The target is a DNA-binding transcriptional regulator of the ArsR family from Rhodobacterales, possibly just one domain of it. Its binding site is mostly helical, with a small contribution from a strand.

Target sequence: MTTRIDTAPEDTETDAVFAALAHTSRRRMLDHVRDTPGITVGALAAKFDTSRITVLNHLSVLTDAGLILSEKDGRTRKLFLNAAPMHAIQRRWIDAYGAYWAEQTLTLKDLAEAAFYSSNKDQTS

The binder is a two-helix minibinder of 87 residues, starting from: DDDDEKFRSILRRYEDLAREFEALEAFFLFVSSLLSSSSSSSSPAFKRDQEKQRQFFREGRKLLQEIQSLLISEAKRRERKKRRRRQ

The two are predicted to dock like this:
Amino acid sequence: MTTRIDTAPEDTETDAVFAALAHTSRRRMLDHVRDTPGITVGALAAKFDTSRITVLNHLSVLTDAGLILSEKDGRTRKLFLNAAPMHAIQRRWIDAYGAYWAEQTLTLKDLAEAAFYSSNKDQTS
Amino acid sequence: DDDDEKFRSILRRYEDLAREFEALEAFFLFVSSLLSSSSSSSSPAFKRDQEKQRQFFREGRKLLQEIQSLLISEAKRRERKKRRRRQ
């Protein structure tokens, strides 16, 4: 049974964005497309020391996440960066995930202080 | 042994939280770099969001450094205890 949040499609898009960014080569591809709007798939593939099939698979992940838009120009495809999914994540980030992380980390600090304070008292002369 | 397990448990949780923090910071820096090339990079709302994010990472790094210092101090104390027992 697939869990579905009835609240927002942004959470599904957020998962896809994080999955797409969890690879060094895909992040480098985004840098190249940012720096050269309209770069062709062939020109992009030439920048990587890997097979063209591997590059196309990475591009599929990026386009499925909505991070790269492609446009046909004859027999070639031109690639453009779409920052909108990442901008949406940035707007939500600190309020939701950041607060969770901070709470967990403060709890760990309190735990460590209590655990090591008692050990220090037992060992202090 | 309970003391060793508690220390290792805290260390493991610290490592997990530090790894999450580093991944979050890397994501933020990458996204901010991409967004800085967009037309909205000069808006007051964008600048406010950027400062808020910088403050989060500054404060979070300080918090992780404090836990790290506690872990380092405890590790040194456990090492001294091992030396006394071997003598």
């Amino acid at each position: 049974m697939t869990t579905r949040i009835d609240t927002a499609p942004e959470d599904t898009e957020t998962d896809a964005v994080f999955a797409a960014l969890a690879h060094t080569s895909r992040r480098r591809m985004l840098d190249h497309v940012r720096d050269t709007p309209g770069i062709t798939v062939g020109a992009l593939a030439a920048k990587f020391d890997t097979s063209r099939i591997t590059v196309l698979n990475h591009l599929s992940v990026l386009t499925d996440a909505g991070l790269i838009l492609s446009e046909k120009d004859g027999r070639t495809r031109k690639l453009f960066l779409n920052a909108a999914p990442m901008h949406a994540i940035q707007r939500r980030w600190i309020d939701a995930y950041g607060a969770y992380w901070a709470e967990q980390t403060l709890t760990l600090k309190d735990l460590a202080e209590a655990a090591f304070y008692s050990s220090n008292k037992d060992q202090t002369s | 042994d309970d003391d060793d397990e508690k220390f290792r448990s805290i260390l493991r949780r610290y490592e997990d939280l530090a790894r999450e923090f580093e991944a979050l910071e890397a994501f933020f820096l990458f996204v901010s770099s991409l967004l800085s090339s967009s037309s909205s990079s000069s808006s007051p709302a964008f600048k406010r969001d950027q400062e808020k994010q910088r403050q989060f990472f500054r404060e979070g790094r300080k918090l992780l450094q404090e836990i790290q210092s506690l872990l380092i101090s405890e590790a040194k104390r456990r090492e001294r205890k091992k030396r006394r027992r071997r003598q």

All structures and binding effects here are inferred by computation, not observed. Each mutant is compared with the reference, the best design so far, and its substitutions carry forward only if it replaces that reference. Substitutions are always in the binder, and three-letter names denote target residues.

With lysine 6 to arginine and phenylalanine 30 to tryptophan, both in the first helix, the predicted interaction is strengthened. Position 6 stays against Ala115. The larger ring at 30 keeps Leu30, reaches Leu21 and Arg27, and hydrogen-bonds to Asp31, which phenylalanine cannot do. That plausibly explains the gain, and this mutant becomes the reference.

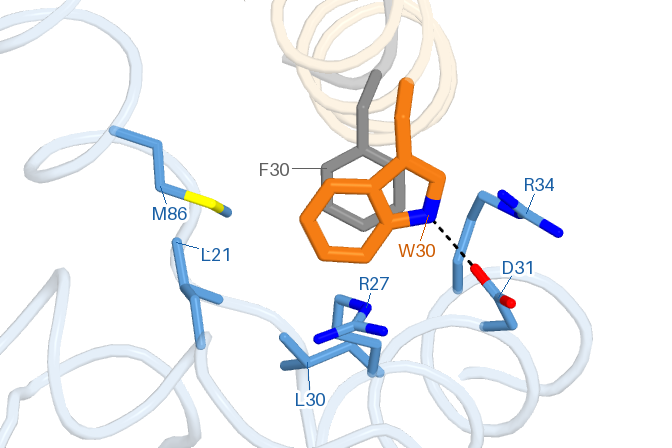
Phenylalanine 30 to tryptophan near Leu21, Arg27, Leu30 and Asp31, with the old side chain gray, the new one orange and target residues blue. Only one of the repeated predictions is pictured each time, with dashes for its possible hydrogen bonds; the text goes by what most predictions agree on, which may be fewer bonds.

Leucine 35 to isoleucine, with serine 73 to alanine and glutamate 74 to leucine in the second helix: a better predicted binder. Isoleucine adds Met86 to Ala83 and His87. Alanine meets Phe116, while leucine keeps that ring and trades a Ser119 hydrogen bond for Ala115. Nonpolar side chains seem to suit both patches, and all three are kept.

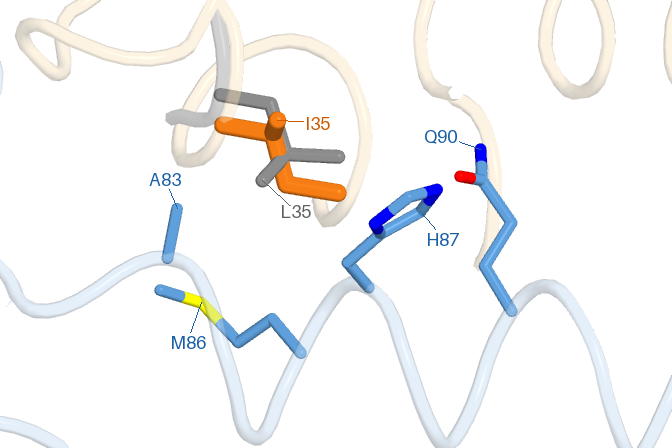
Leucine 35 to isoleucine beside Ala83, Met86 and His87.

For isoleucine 35 to valine with aspartate 49 to glutamate, computed binding strength shrinks. The shorter valine loses Met86 and His87. In the second helix, glutamate gives up a His87 hydrogen bond and an Arg91 salt bridge, and approaches the like-charged Asp95. Either substitution could be responsible.

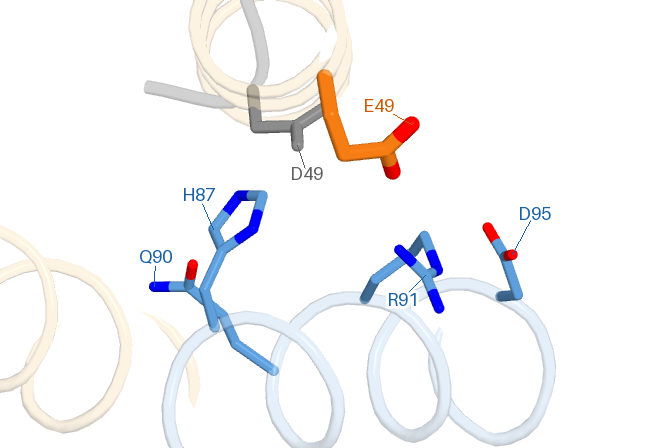
Aspartate 49 to glutamate among His87, Arg91 and Asp95.

In the mutant combining leucine 24 to valine, phenylalanine 56 to isoleucine, arginine 77 to methionine and lysine 81 to isoleucine, the modelled interaction is preserved. Position 24 gains Trp101 as 56 trades it for Ile94. Late in the second helix, hydrogen bonds to Phe116 and Asn120 and a salt bridge to Asp122 give way to packing around Ser119. Gains and losses may cancel, and the reference stands.

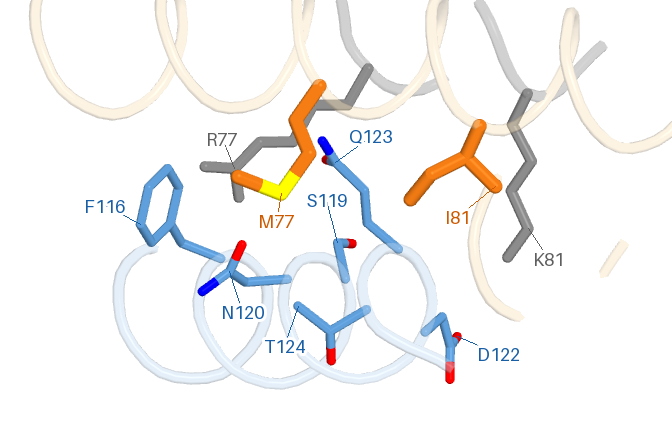
Arginine 77 to methionine and lysine 81 to isoleucine near Phe116, Ser119, Asn120 and Asp122.

Glutamate 20 to tyrosine and serine 32 to arginine make a worse predicted binder. Both first-helix positions lose hydrogen bonds, to Tyr97 and Gln90 respectively. The bulkier replacements offer little in return: tyrosine finds no lasting partner, and arginine only grazes Gln90.

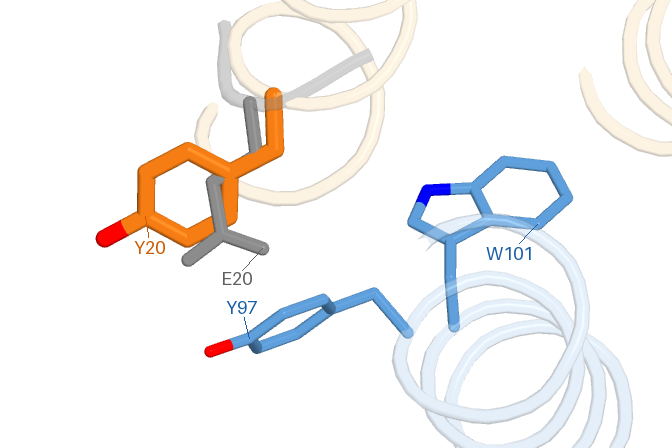
Glutamate 20 to tyrosine near Tyr97 and Trp101.

With phenylalanine 28 to tyrosine and leucine 63 to histidine, expected binding strength falls. Tyrosine gains a backbone hydrogen bond with Gln90 but leaves Ile89, Trp93 and Ile94. On the opposite helix, histidine barely reaches Thr105, where leucine lies against Thr105, Leu106 and Lys109. Added polarity probably suits these greasy surfaces poorly.

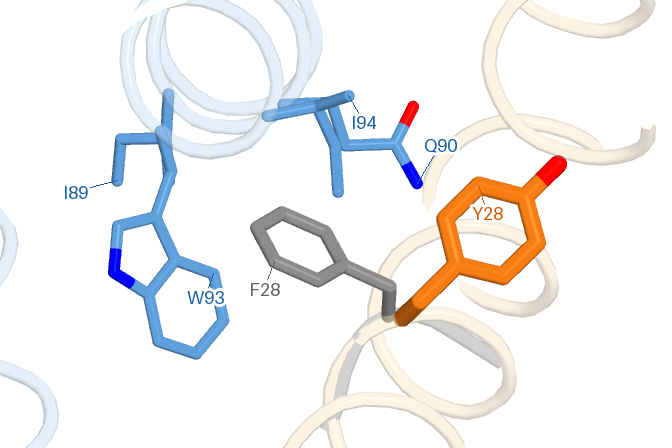
Phenylalanine 28 to tyrosine beside Ile89, Gln90, Trp93 and Ile94.

In the mutant with leucine 24 to alanine, phenylalanine 46 to tyrosine, arginine 77 to valine and lysine 82 to arginine, the predicted interaction is strengthened. Alanine touches Trp93 instead of Tyr97, and tyrosine settles against His87. Valine exchanges hydrogen bonds to Phe116 and Asn120 for contact with Ser119, while 82 remains unengaged. The contacts single out no cause, and all four enter the reference.

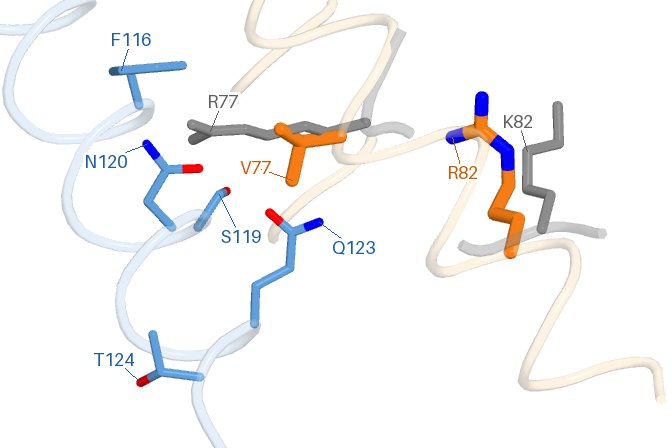
Arginine 77 to valine and lysine 82 to arginine near Phe116, Ser119 and Asn120.

Aspartate 16 to glutamate and lysine 52 to arginine: essentially no change in predicted binding. Neither acid at 16 engages the target. In the second helix, arginine loses Ile94 but keeps the positive charge that pairs with Asp95.

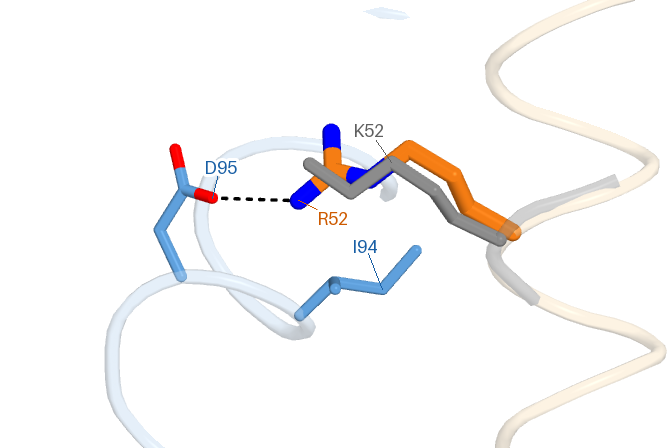
Lysine 52 to arginine beside Ile94 and Asp95.

For phenylalanine 21 to leucine with valine 77 to arginine, computed binding strength persists. Leucine still covers Trp101 from the first helix. The restored arginine hydrogen-bonds to the Phe116 backbone, Ser119 and Asn120 without evident benefit, which suggests that valine alone does not account for the earlier gain.

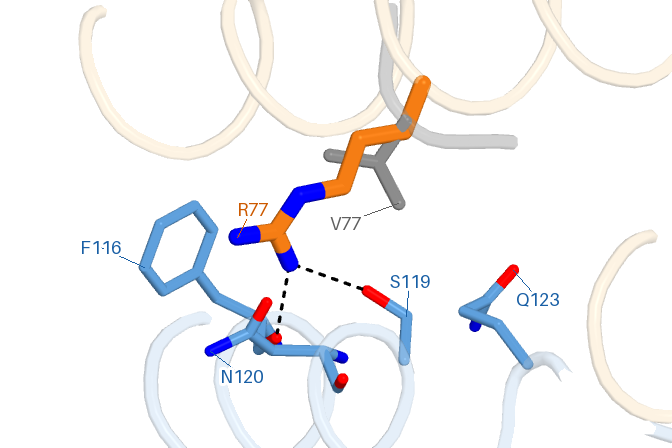
Valine 77 to arginine near Phe116, Ser119 and Asn120.

When aspartate 3 to glutamate accompanies lysine 52 to arginine, the modelled interaction is preserved. At the binder's tip, glutamate comes near the like-charged Asp122. Arginine this time retains both Ile94 and the Asp95 salt bridge, so either basic residue appears adequate.

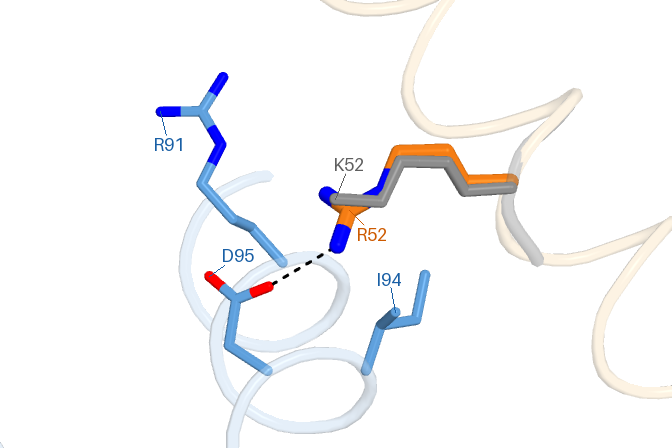
Lysine 52 to arginine among Arg91, Ile94 and Asp95.

Phenylalanine 28 to serine, phenylalanine 56 to tryptophan, glycine 60 to tyrosine and leucine 63 to phenylalanine: a far worse predicted binder. Serine abandons Gln90 and Trp93, and 63 loses its partners. Tryptophan shifts from Trp93 to Tyr97, while tyrosine lies against Trp101, Ala102 and Thr105, hydrogen-bonding to the Ala102 backbone. The extra bulk may stop the second helix from seating properly.

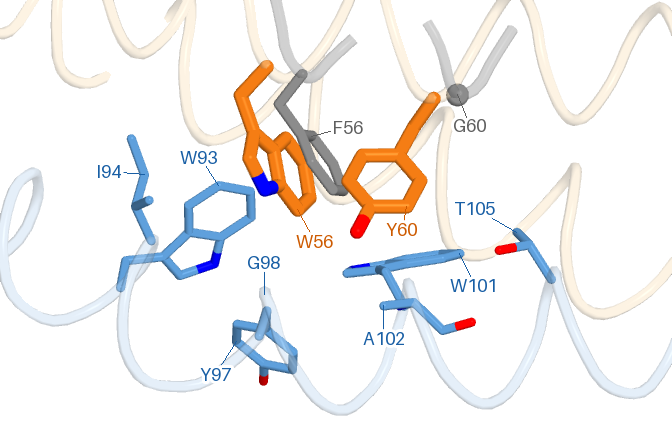
Phenylalanine 56 to tryptophan and glycine 60 to tyrosine around Trp93, Tyr97, Trp101, Ala102 and Thr105.

For leucine 17 to phenylalanine with valine 31 to isoleucine, both in the first helix, expected binding strength shrinks. Position 31 keeps Met86. The ring at 17 retains Gln104, Thr105 and Leu108 but loses packing and a backbone hydrogen bond with Trp101, perhaps because it fits less well than leucine.

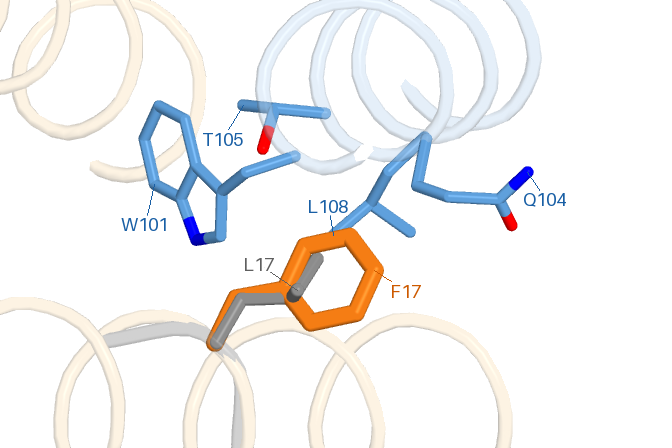
Leucine 17 to phenylalanine among Trp101, Gln104, Thr105 and Leu108.

With isoleucine 10 to valine and leucine 17 to methionine, the predicted interaction is greatly weakened. Valine keeps Ala112 but falls short of Leu108 and Leu111. Methionine also loses Leu108, along with the Trp101 hydrogen bond. Both remain nonpolar, so size and shape seem to matter here.

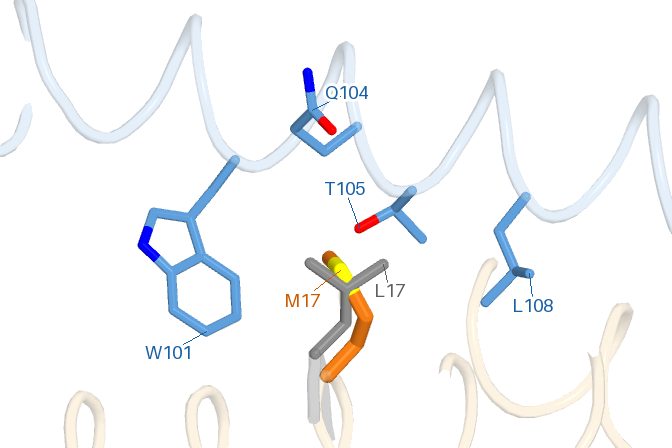
Leucine 17 to methionine among Trp101, Gln104, Thr105 and Leu108.

Phenylalanine 21 to tyrosine and glycine 60 to aspartate give a worse predicted binder. Tyrosine stays on Trp101 and aspartate hydrogen-bonds to Thr105, but the binder's leucine 64 slips off Trp101. As with tyrosine at 60, a side chain may intrude where glycine allows close approach.

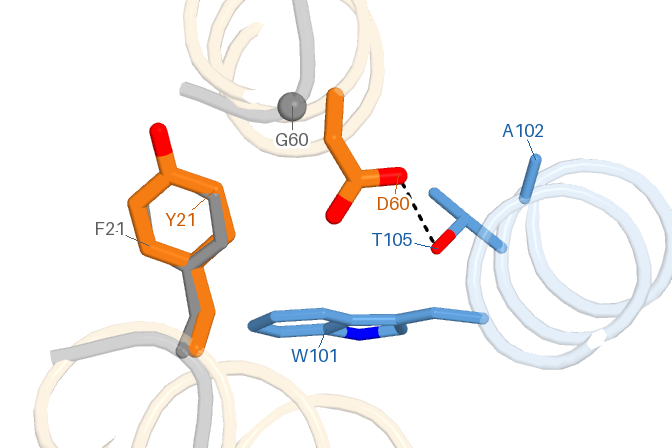
Glycine 60 to aspartate and phenylalanine 21 to tyrosine near Trp101, Ala102 and Thr105.

For arginine 13 to valine, phenylalanine 28 to methionine, leucine 34 to valine and arginine 84 to asparagine, computed binding strength holds about steady. Position 13 keeps Leu108, methionine keeps Gln90 and Trp93, and 84 makes no contact either way. Valine 34 loses Leu30 and Arg34 but retains Leu81 and Met86. Nonpolar replacements appear tolerable at these first-helix sites, though the reference stays.

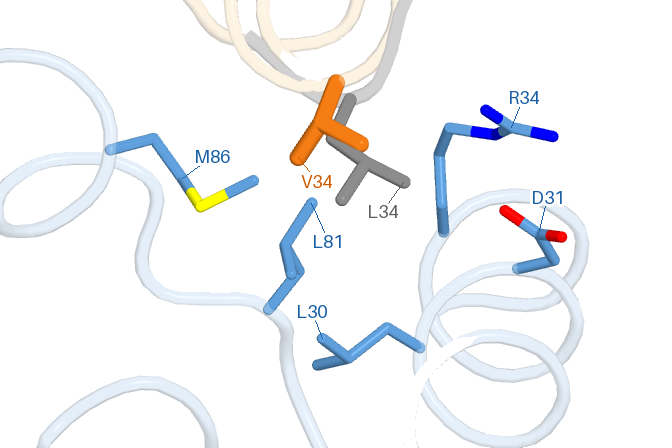
Leucine 34 to valine near Leu30, Arg34, Leu81 and Met86.

In the mutant with tyrosine 14 to isoleucine, leucine 34 to threonine, glutamine 53 to tyrosine and leucine 70 to isoleucine, the modelled interaction is greatly weakened. Isoleucine 14 gains a firmer hold on Leu108. Threonine leaves Leu30 and hydrogen-bonds to Arg34, bringing polarity beside Leu81 and Met86. In the second helix, 53 swaps its Gln90 hydrogen bond for one to the Arg91 backbone, and 70 trades Phe116 for Lys109. The blame cannot be apportioned.

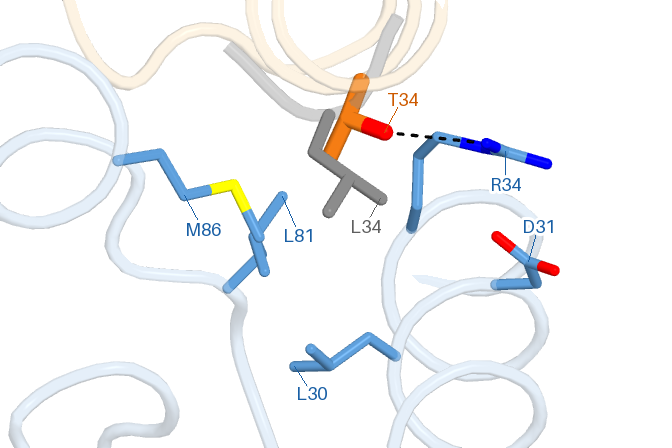
Leucine 34 to threonine near Leu30, Arg34, Leu81 and Met86.

Alanine 73 to glutamine and arginine 80 to lysine: no real change in predicted binding. Glutamine still rests on Phe116, and 80 loses only a glancing contact with Gln123. This end of the second helix seems permissive.

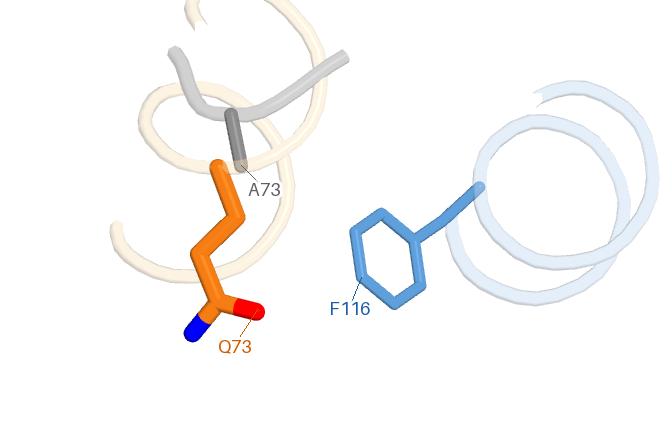
Alanine 73 to glutamine beside Phe116.

For isoleucine 10 to lysine with isoleucine 67 to aspartate, expected binding strength drops sharply. Lysine keeps Leu111 and Ala112 but loses Leu108. Aspartate stays against Leu108 and Lys109 and adds Thr105, without forming a salt bridge. Both helices now place charge against a largely nonpolar patch, which is probably costly.

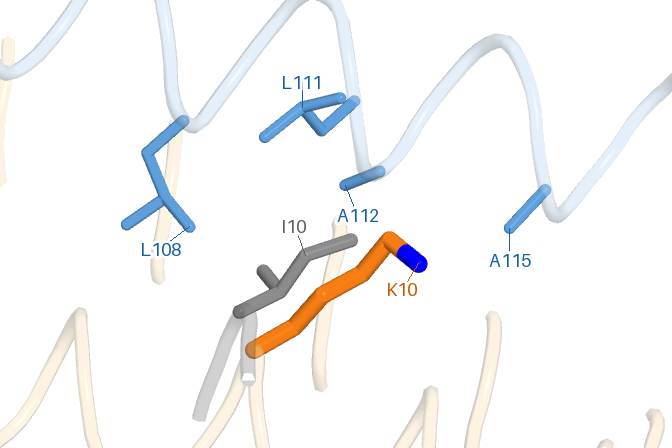
Isoleucine 10 to lysine near Leu108, Leu111 and Ala112.

With glutamate 20 to serine and leucine 34 to tyrosine, the predicted interaction is greatly weakened. Serine gains a hydrogen bond to Tyr97, while tyrosine keeps Leu30, Leu81 and Met86 but loses Arg34. Neighboring binder residues also let go of Gln90 and Trp93. The ring may fit poorly, though the contacts only partly explain so large a drop.

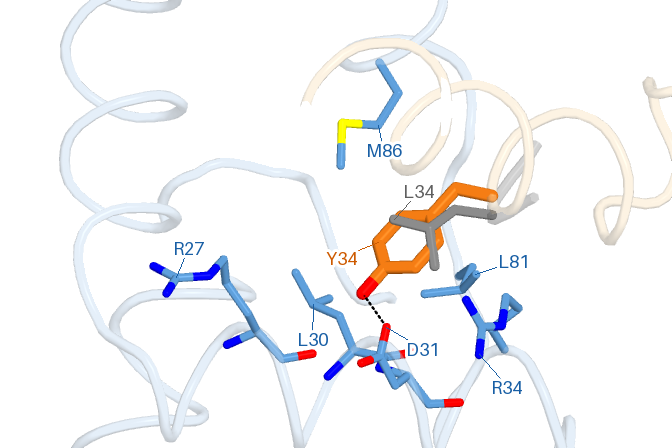
Leucine 34 to tyrosine among Leu30, Arg34, Leu81 and Met86.

The best design is therefore the standing reference, with arginine 6, alanine 24, tryptophan 30, isoleucine 35, tyrosine 46, alanine 73, leucine 74, valine 77 and arginine 82. It is predicted to bind far better than the start, with a confidently modelled interface.

Final sequence: DDDDERFRSILRRYEDLAREFEAAEAFFLWVSSLISSSSSSSSPAYKRDQEKQRQFFREGRKLLQEIQSLLIALAKVRERKRRRRRQ

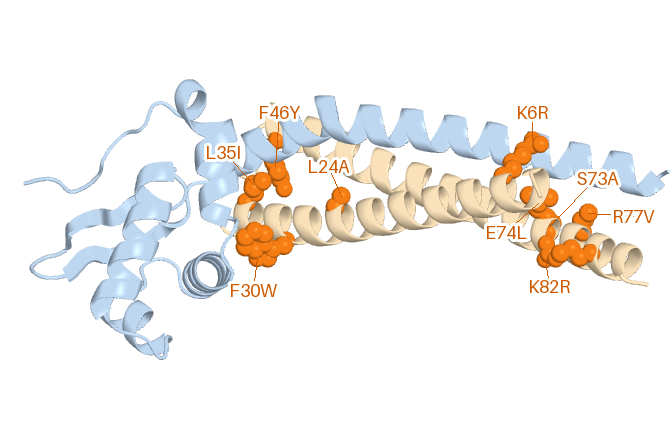
The final complex, with the target pale blue, the binder pale orange and side chains that differ from the start as orange spheres.

What does this target want? Since substitutions come in groups, single-position preferences remain inferences. The predictions favor well-fitted aliphatic side chains along the stretch from Trp101 to Phe116: isoleucine at binder positions 10 and 67, and leucine at 17, 63, 70 and 74. They also favor tryptophan at 30 beside Leu30 and Asp31, leucine or valine at 34 and isoleucine at 35 around Met86, and phenylalanine or methionine at 28 against Trp93.

The favored polar contacts are serine 32 and glutamine 53 with Gln90, aspartate 49 with His87 and Arg91, and a basic residue at 52 with Asp95. The predictions argue against charge at 10 or 67, polar side chains at 28, 34 or 63, shortening 10 or 35, and replacing glycine 60 with something bulky or charged.